# Reading a minibinder's interface with a SpoIIAA-like protein

An arginine stands out from a helix of the SpoIIAA-like protein from Leeuwenhoekiella, offering a positive charge beside a strand rich in phenylalanine. This surface is the target of a 79-residue minibinder. All structures and binding outcomes here are computed estimates, and none has been tested by experiment.

Target sequence, possibly one domain of the protein: MTINNTKTYSFAQVTFYDTFVHCLFNEDLELVSKEKALEIVNAVNKFYGNQKYVLISERGLNTQFDSEIMESLDLHKMKGLAIVSPNGDERRQQLIKEQSYFEGSFAFFETFDAAKEWALTF

Starting binder: MEELTPEERELAAEATAAAEALIERLKRVVGDGGEFIIRPRFDFPVDDDEDIIVYADIYYEGADGELTLIAFVRRRRRR

That arginine is the target's R92. The binder's third strand pairs with the target's strand around F106 to F109, while its first helix rests against the target's helix bearing A114 and E117. Residues numbered above 79 always belong to the target, and the others named here belong to the binder. Each candidate carries several swaps and is compared with the parent, the best design so far.

## R25L, D43L and T68I

The interface after R25L, D43L and T68I is predicted to be far less stable. In the parent, R25 on the first helix forms a salt bridge with the target's E117, hydrogen-bonds to its backbone and lies against T121. Leucine can supply neither polar link. D43, in a loop, and T68, on the third strand, only graze the target's I96 and E110, respectively. The candidate has no reliable modelled placement, so its new contacts are unknown, and the starting design remains the parent.

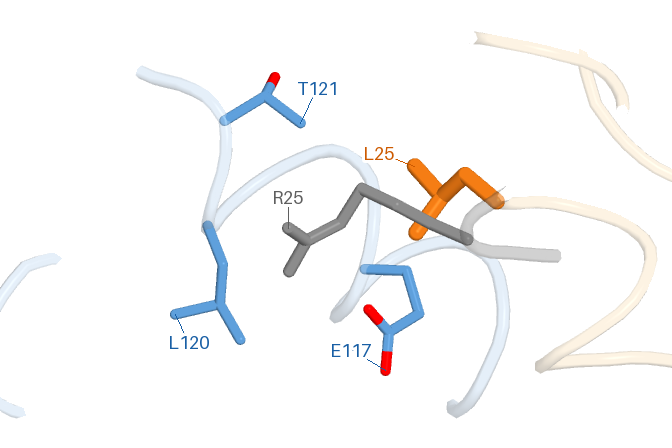
R25L near the target's E117, L120 and T121, overlaid on the parent's pose, with the old side chain gray, the new one orange and target residues blue. Each close-up shows one of several predicted models, with close polar atoms joined by dashes; the discussion ignores those that don't recur across predictions.

## Y59Q, I70N and A71M

In the model, Y59Q, I70N and A71M appear to compromise binding severely. The parent's Y59, on the second strand, hydrogen-bonds to the target's R92. On the third strand, I70 pairs backbone to backbone with E110, and A71 sits against F109. Asparagine favors strands less than isoleucine does, and methionine may crowd alanine's space, but with no dependable pose these remain guesses. The parent stays.

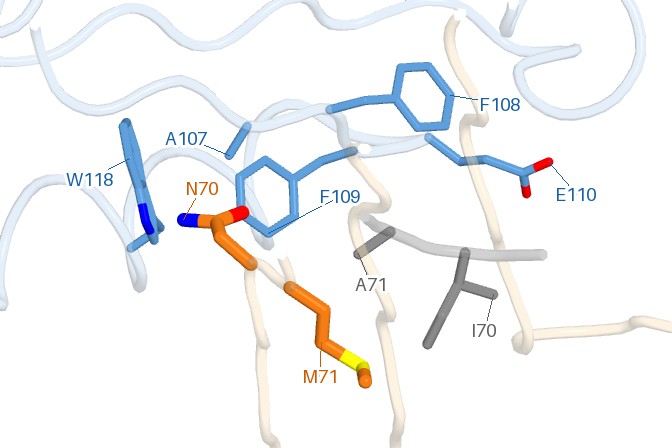
I70N and A71M on the parent's pose, beside the target's A107 to E110 and W118.

## R25I and Y59D

Binding, given R25I and Y59D, is predicted to drop steeply. The binder adopts a different pose, in which D59 forms a salt bridge with the target's R92 in place of tyrosine's hydrogen bond. I25, however, makes no lasting contact, giving up arginine's hold on E117 and T121. An attractive new charge pair evidently need not improve the whole interface, and the parent is kept.

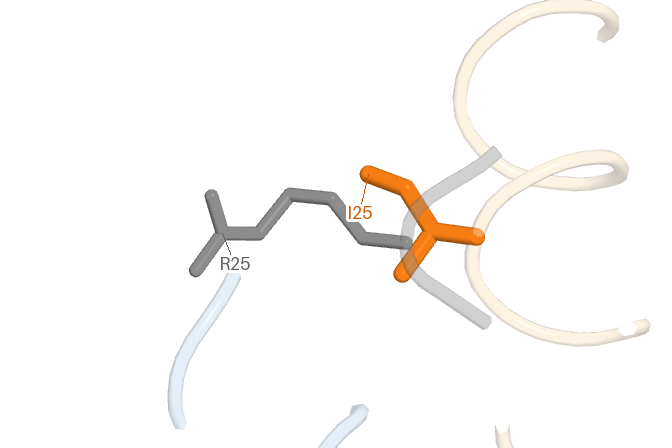
R25I, with the old binder overlaid on the new pose and no target residue near enough to draw.

## V29L and F72L

The V29L and F72L swaps greatly reduce predicted affinity. The parent's V29 nestles against the target's D113, A114 and E117. F72, on the third strand, lies among R92, L95, F106 and F108, and pairs with the backbone of F108. Leucine is bulkier than valine and lacks phenylalanine's broad ring, so either site could fit less well. No convincing complex emerges, and neither swap is retained.

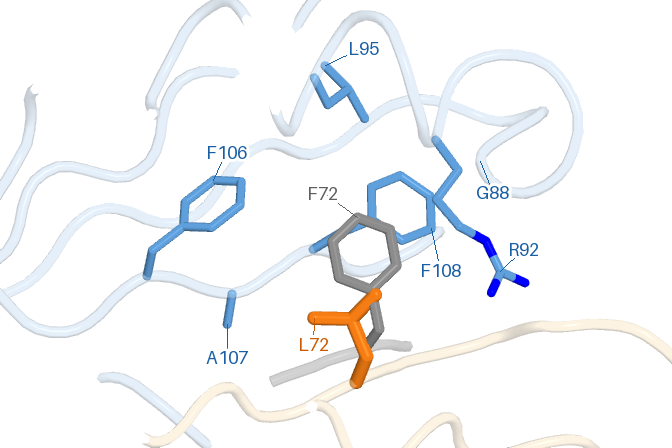
F72L on the parent's pose, among target residues including R92, L95, F106 and F108.

## L26F and R74Q

The modelled grip of the L26F and R74Q variant loosens greatly. L26, on the first helix, normally touches the target's small A114, where a ring may be too large. R74, on the third strand, hydrogen-bonds to the backbone of Q99, F102 and G104, and both pairs with and leans on F106. Shorter, neutral glutamine probably cannot span that network. The candidate's position is unresolved, and the parent stands.

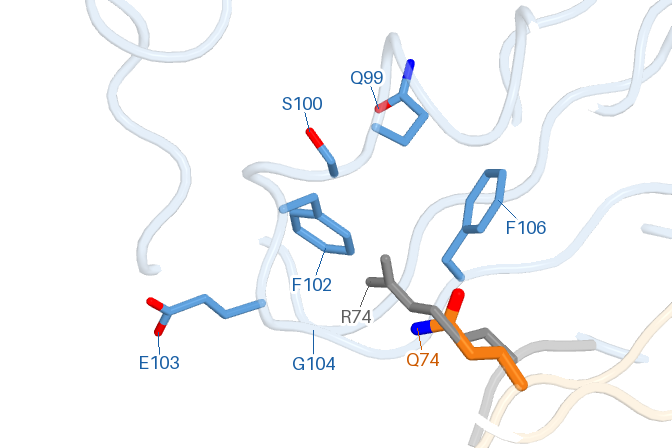
R74Q on the parent's pose, near target residues including Q99, F102, G104 and F106.

## V29I and F72L

With V29I and F72L, the computed interface is much less stable. Isoleucine preserves valine's branching near the backbone but adds a carbon beside the target's A114, while F72L again takes the ring away from F106 and F108. There is no trustworthy pose, and the parent is unchanged. The shared F72L is a suspect, although both replacements for V29 could also be harmful.

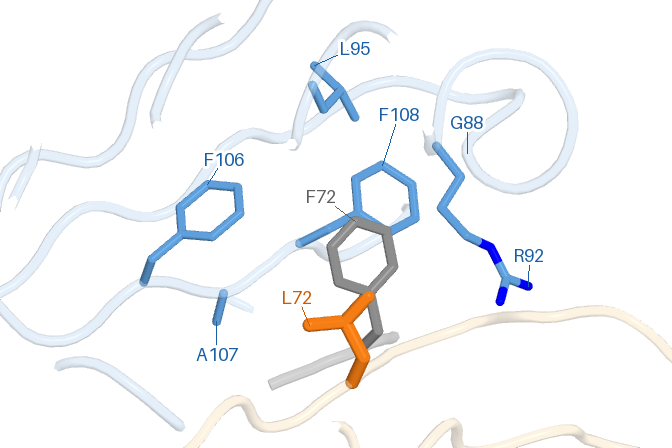
F72L overlaid on the parent's pose, with the target's G88, R92, L95 and F106 to F108.

## F72H and R74K

Together, F72H and R74K appear to weaken predicted binding sharply. Histidine keeps a ring, but a smaller, more polar one, facing the target's L95 and F108. Lysine keeps the charge but lacks arginine's flat, forked tip, which can reach several backbone carbonyls at once. Such differences may matter, though the model cannot place this candidate with confidence. Both swaps are dropped.

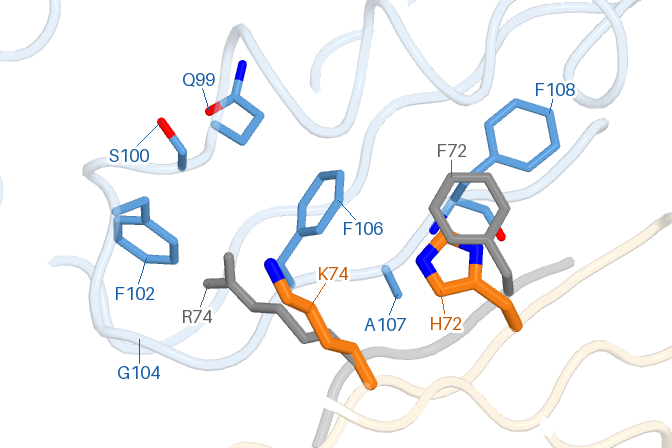
F72H and R74K on the parent's pose, near target residues including Q99, F102, G104, F106 and F108.

## Y55F and A71S

Given Y55F and A71S, expected binding falls a long way. Y55, on the second strand, rests on the target's I96 and F106, and phenylalanine removes only its hydroxyl. Serine adds a hydroxyl where A71 meets the nonpolar F109. No clear pose results, and the parent's contacts do not explain so large a loss from such small changes. The parent carries on.

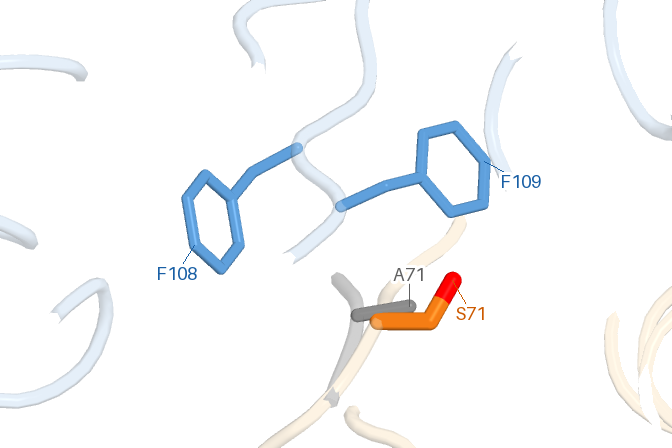
A71S on the parent's pose, beside the target's F108 and F109.

## A71Q and R74S

The A71Q and R74S swaps cut predicted affinity heavily. Glutamine brings bulk and polarity to alanine's spot against the target's F109. Serine is much too short to reproduce arginine's bonds to the backbone of Q99, F102 and G104. Either could contribute, but the binding geometry is uncertain, and the parent is retained.

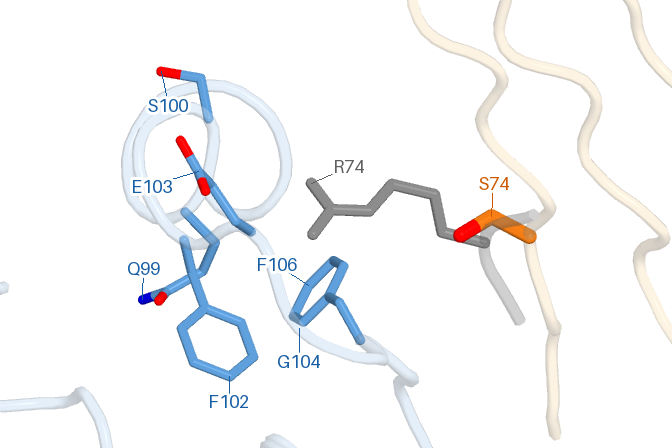
R74S on the parent's pose, with target residues including Q99, F102, G104 and F106.

## D43N, I70T and F72Y

The grip of the D43N, I70T and F72Y variant is predicted to loosen markedly. D43N neutralizes a loop residue that only brushes the target's I96, and I70T makes the residue paired with E110 more polar. F72Y adds a hydroxyl in largely hydrophobic surroundings, where it might lack room or a bonding partner. The model offers no firm placement to check, and the parent stays.

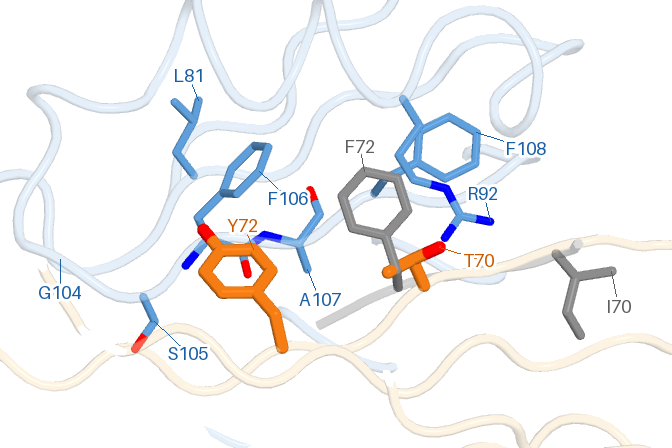
F72Y and I70T on the parent's pose, near target residues including L81, R92, F106 and F108.

## L26N and V29I

The modelled interface after L26N and V29I is far less stable. In the parent, both helix positions touch the target's A114. Asparagine puts a polar amide into that nonpolar contact, and isoleucine enlarges its neighbor. Disturbed helix packing is a reasonable inference, though no credible pose supports it. Neither swap goes forward.

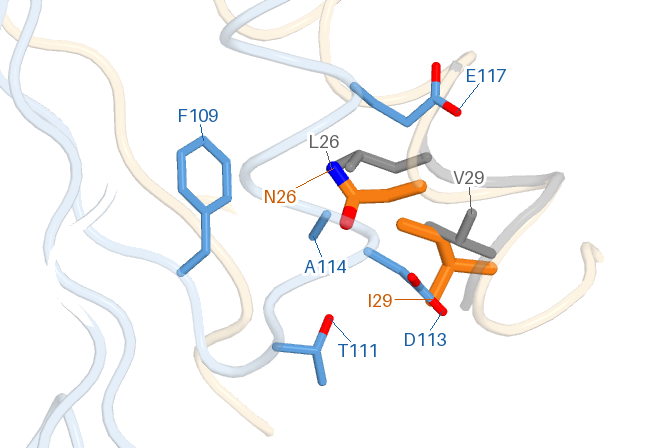
V29I and L26N on the parent's pose, near the target's F109, T111, D113, A114 and E117.

## L26V, V29I and R76D

By the model's estimate, L26V, V29I and R76D appear to compromise binding badly. Valine shortens the reach toward the target's A114 and suits helices less than leucine, while position 29 again grows. R76D reverses a charge on the third strand that only skims S100 and F102. Without a reliable complex, the effects cannot be separated, and the starting design is still the parent.

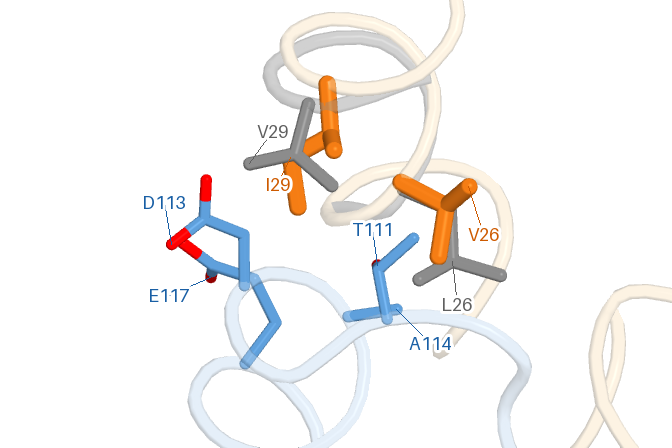
V29I and L26V on the parent's pose, beside the target's T111, D113, A114 and E117.

## T68R and V73I

Binding, given T68R and V73I, is predicted to rise. Where T68 only grazed the target's E110, R68 lies along it and forms a salt bridge, and the binder's I70 now presses against E110 as well. I73 keeps valine's contact with A107, offering a slightly larger side chain that still suits a strand. The new charge pair is the likelier explanation, though neither swap is tried alone. This candidate becomes the parent.

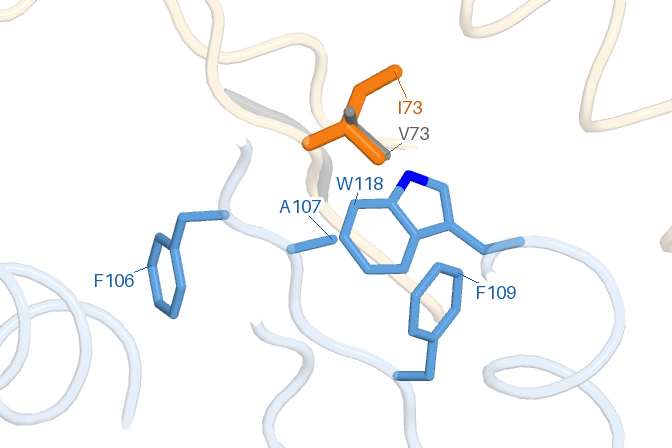
V73I beside the target's F106, A107, F109 and W118.

## R68Q, A71S and F72H

The R68Q, A71S and F72H swaps strongly reduce computed affinity. Glutamine cannot keep the salt bridge with the target's E110. Serine and histidine again add polarity against F109 and the patch around L95 and F108. All are plausible liabilities, but the pose is undetermined. The parent with R68 and I73 remains.

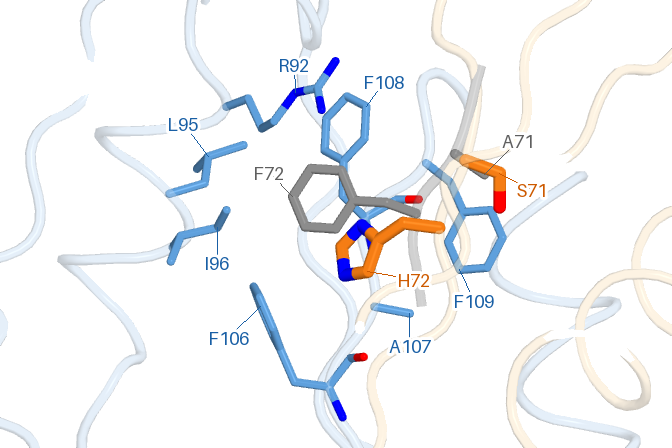
F72H and A71S on the parent's pose, near the target's R92, L95, I96 and F106 to F109.

## R41Q, F44Q and I70V

The predicted grip of the R41Q, F44Q and I70V variant tightens. R41, on the first strand, held a positive charge against the target's R92, whereas neutral Q41 only brushes it. Loop position 44 makes no persistent contact before or after. V70 preserves both the backbone pairing and the packing with E110. Elsewhere, the binder's L69 gains contact with G88, and Y59 loses its hydrogen bond to R92. Relief of charge repulsion plausibly helps, although no swap is isolated. All three enter the new parent.

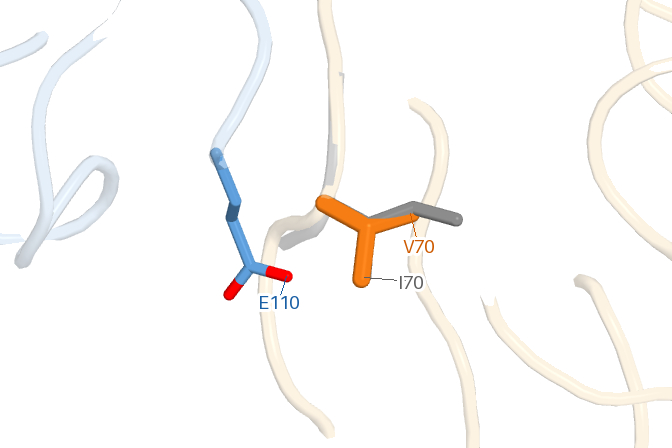
I70V beside the target's E110.

## D43E and L69E

After D43E and L69E, the interface is predicted to be less stable. In this parent, D43 forms a salt bridge with the target's R92, but the longer E43 merely grazes I96. L69, on the third strand, rests against G88, D89 and R92 and makes a backbone hydrogen bond to D89. E69 gains a salt bridge with R92, yet loses that hydrogen bond and the G88 contact, and puts a negative charge against D89. The binder's V70 also stops packing against E110, and F72 loses I96. One salt bridge seems to be traded for another at the cost of fit, so the parent is kept.

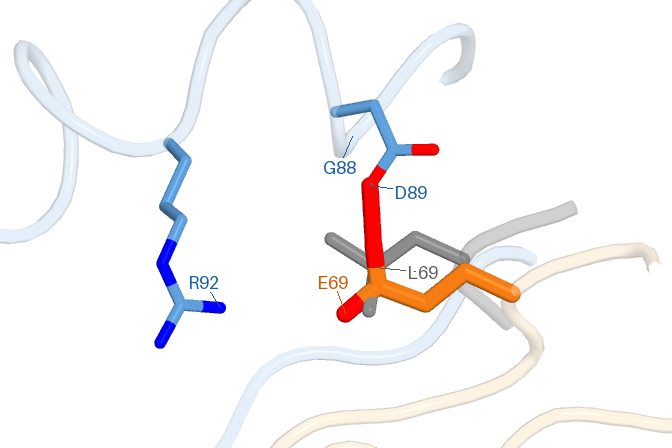
L69E beside the target's G88, D89 and R92.

## The resulting design

The best design overall carries R41Q, F44Q, T68R, I70V and V73I. It is predicted to bind far better than the start, with a confidently modelled interface.

Final binder: MEELTPEERELAAEATAAAEALIERLKRVVGDGGEFIIRPQFDQPVDDDEDIIVYADIYYEGADGELRLVAFIRRRRRR

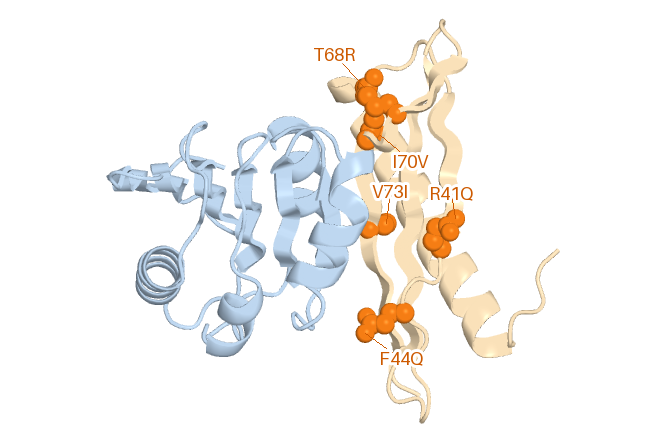
The final complex, with the target pale blue, the binder pale orange and side chains that differ from the start as orange spheres.

## What this target wants

The predictions favor a binder strand paired with the backbone of the target's F106, F108 and E110. Along it, they favor phenylalanine at 72 for the hydrophobic patch, alanine at 71 against F109, and arginine at 74 reaching the backbone of Q99, F102 and G104. Branched nonpolar residues suit 70 and 73, leucine suits 69, and Y55 covers I96 and F106. On the binder's helix, L22 meets F109 and W118, while L26 and V29 fit around A114.

The favored charges complement the target: R68 faces E110, R25 and R28 face E117, and D43 and D57 face R92, with neutral Q41 nearby. The predictions argue against a positive charge beside R92, polar replacements in nonpolar contacts, and salt bridges gained at the expense of packing. They also counsel caution with even conservative swaps at 29, 71, 72 and 74. Since swaps always come in groups, these position-by-position preferences remain inferences.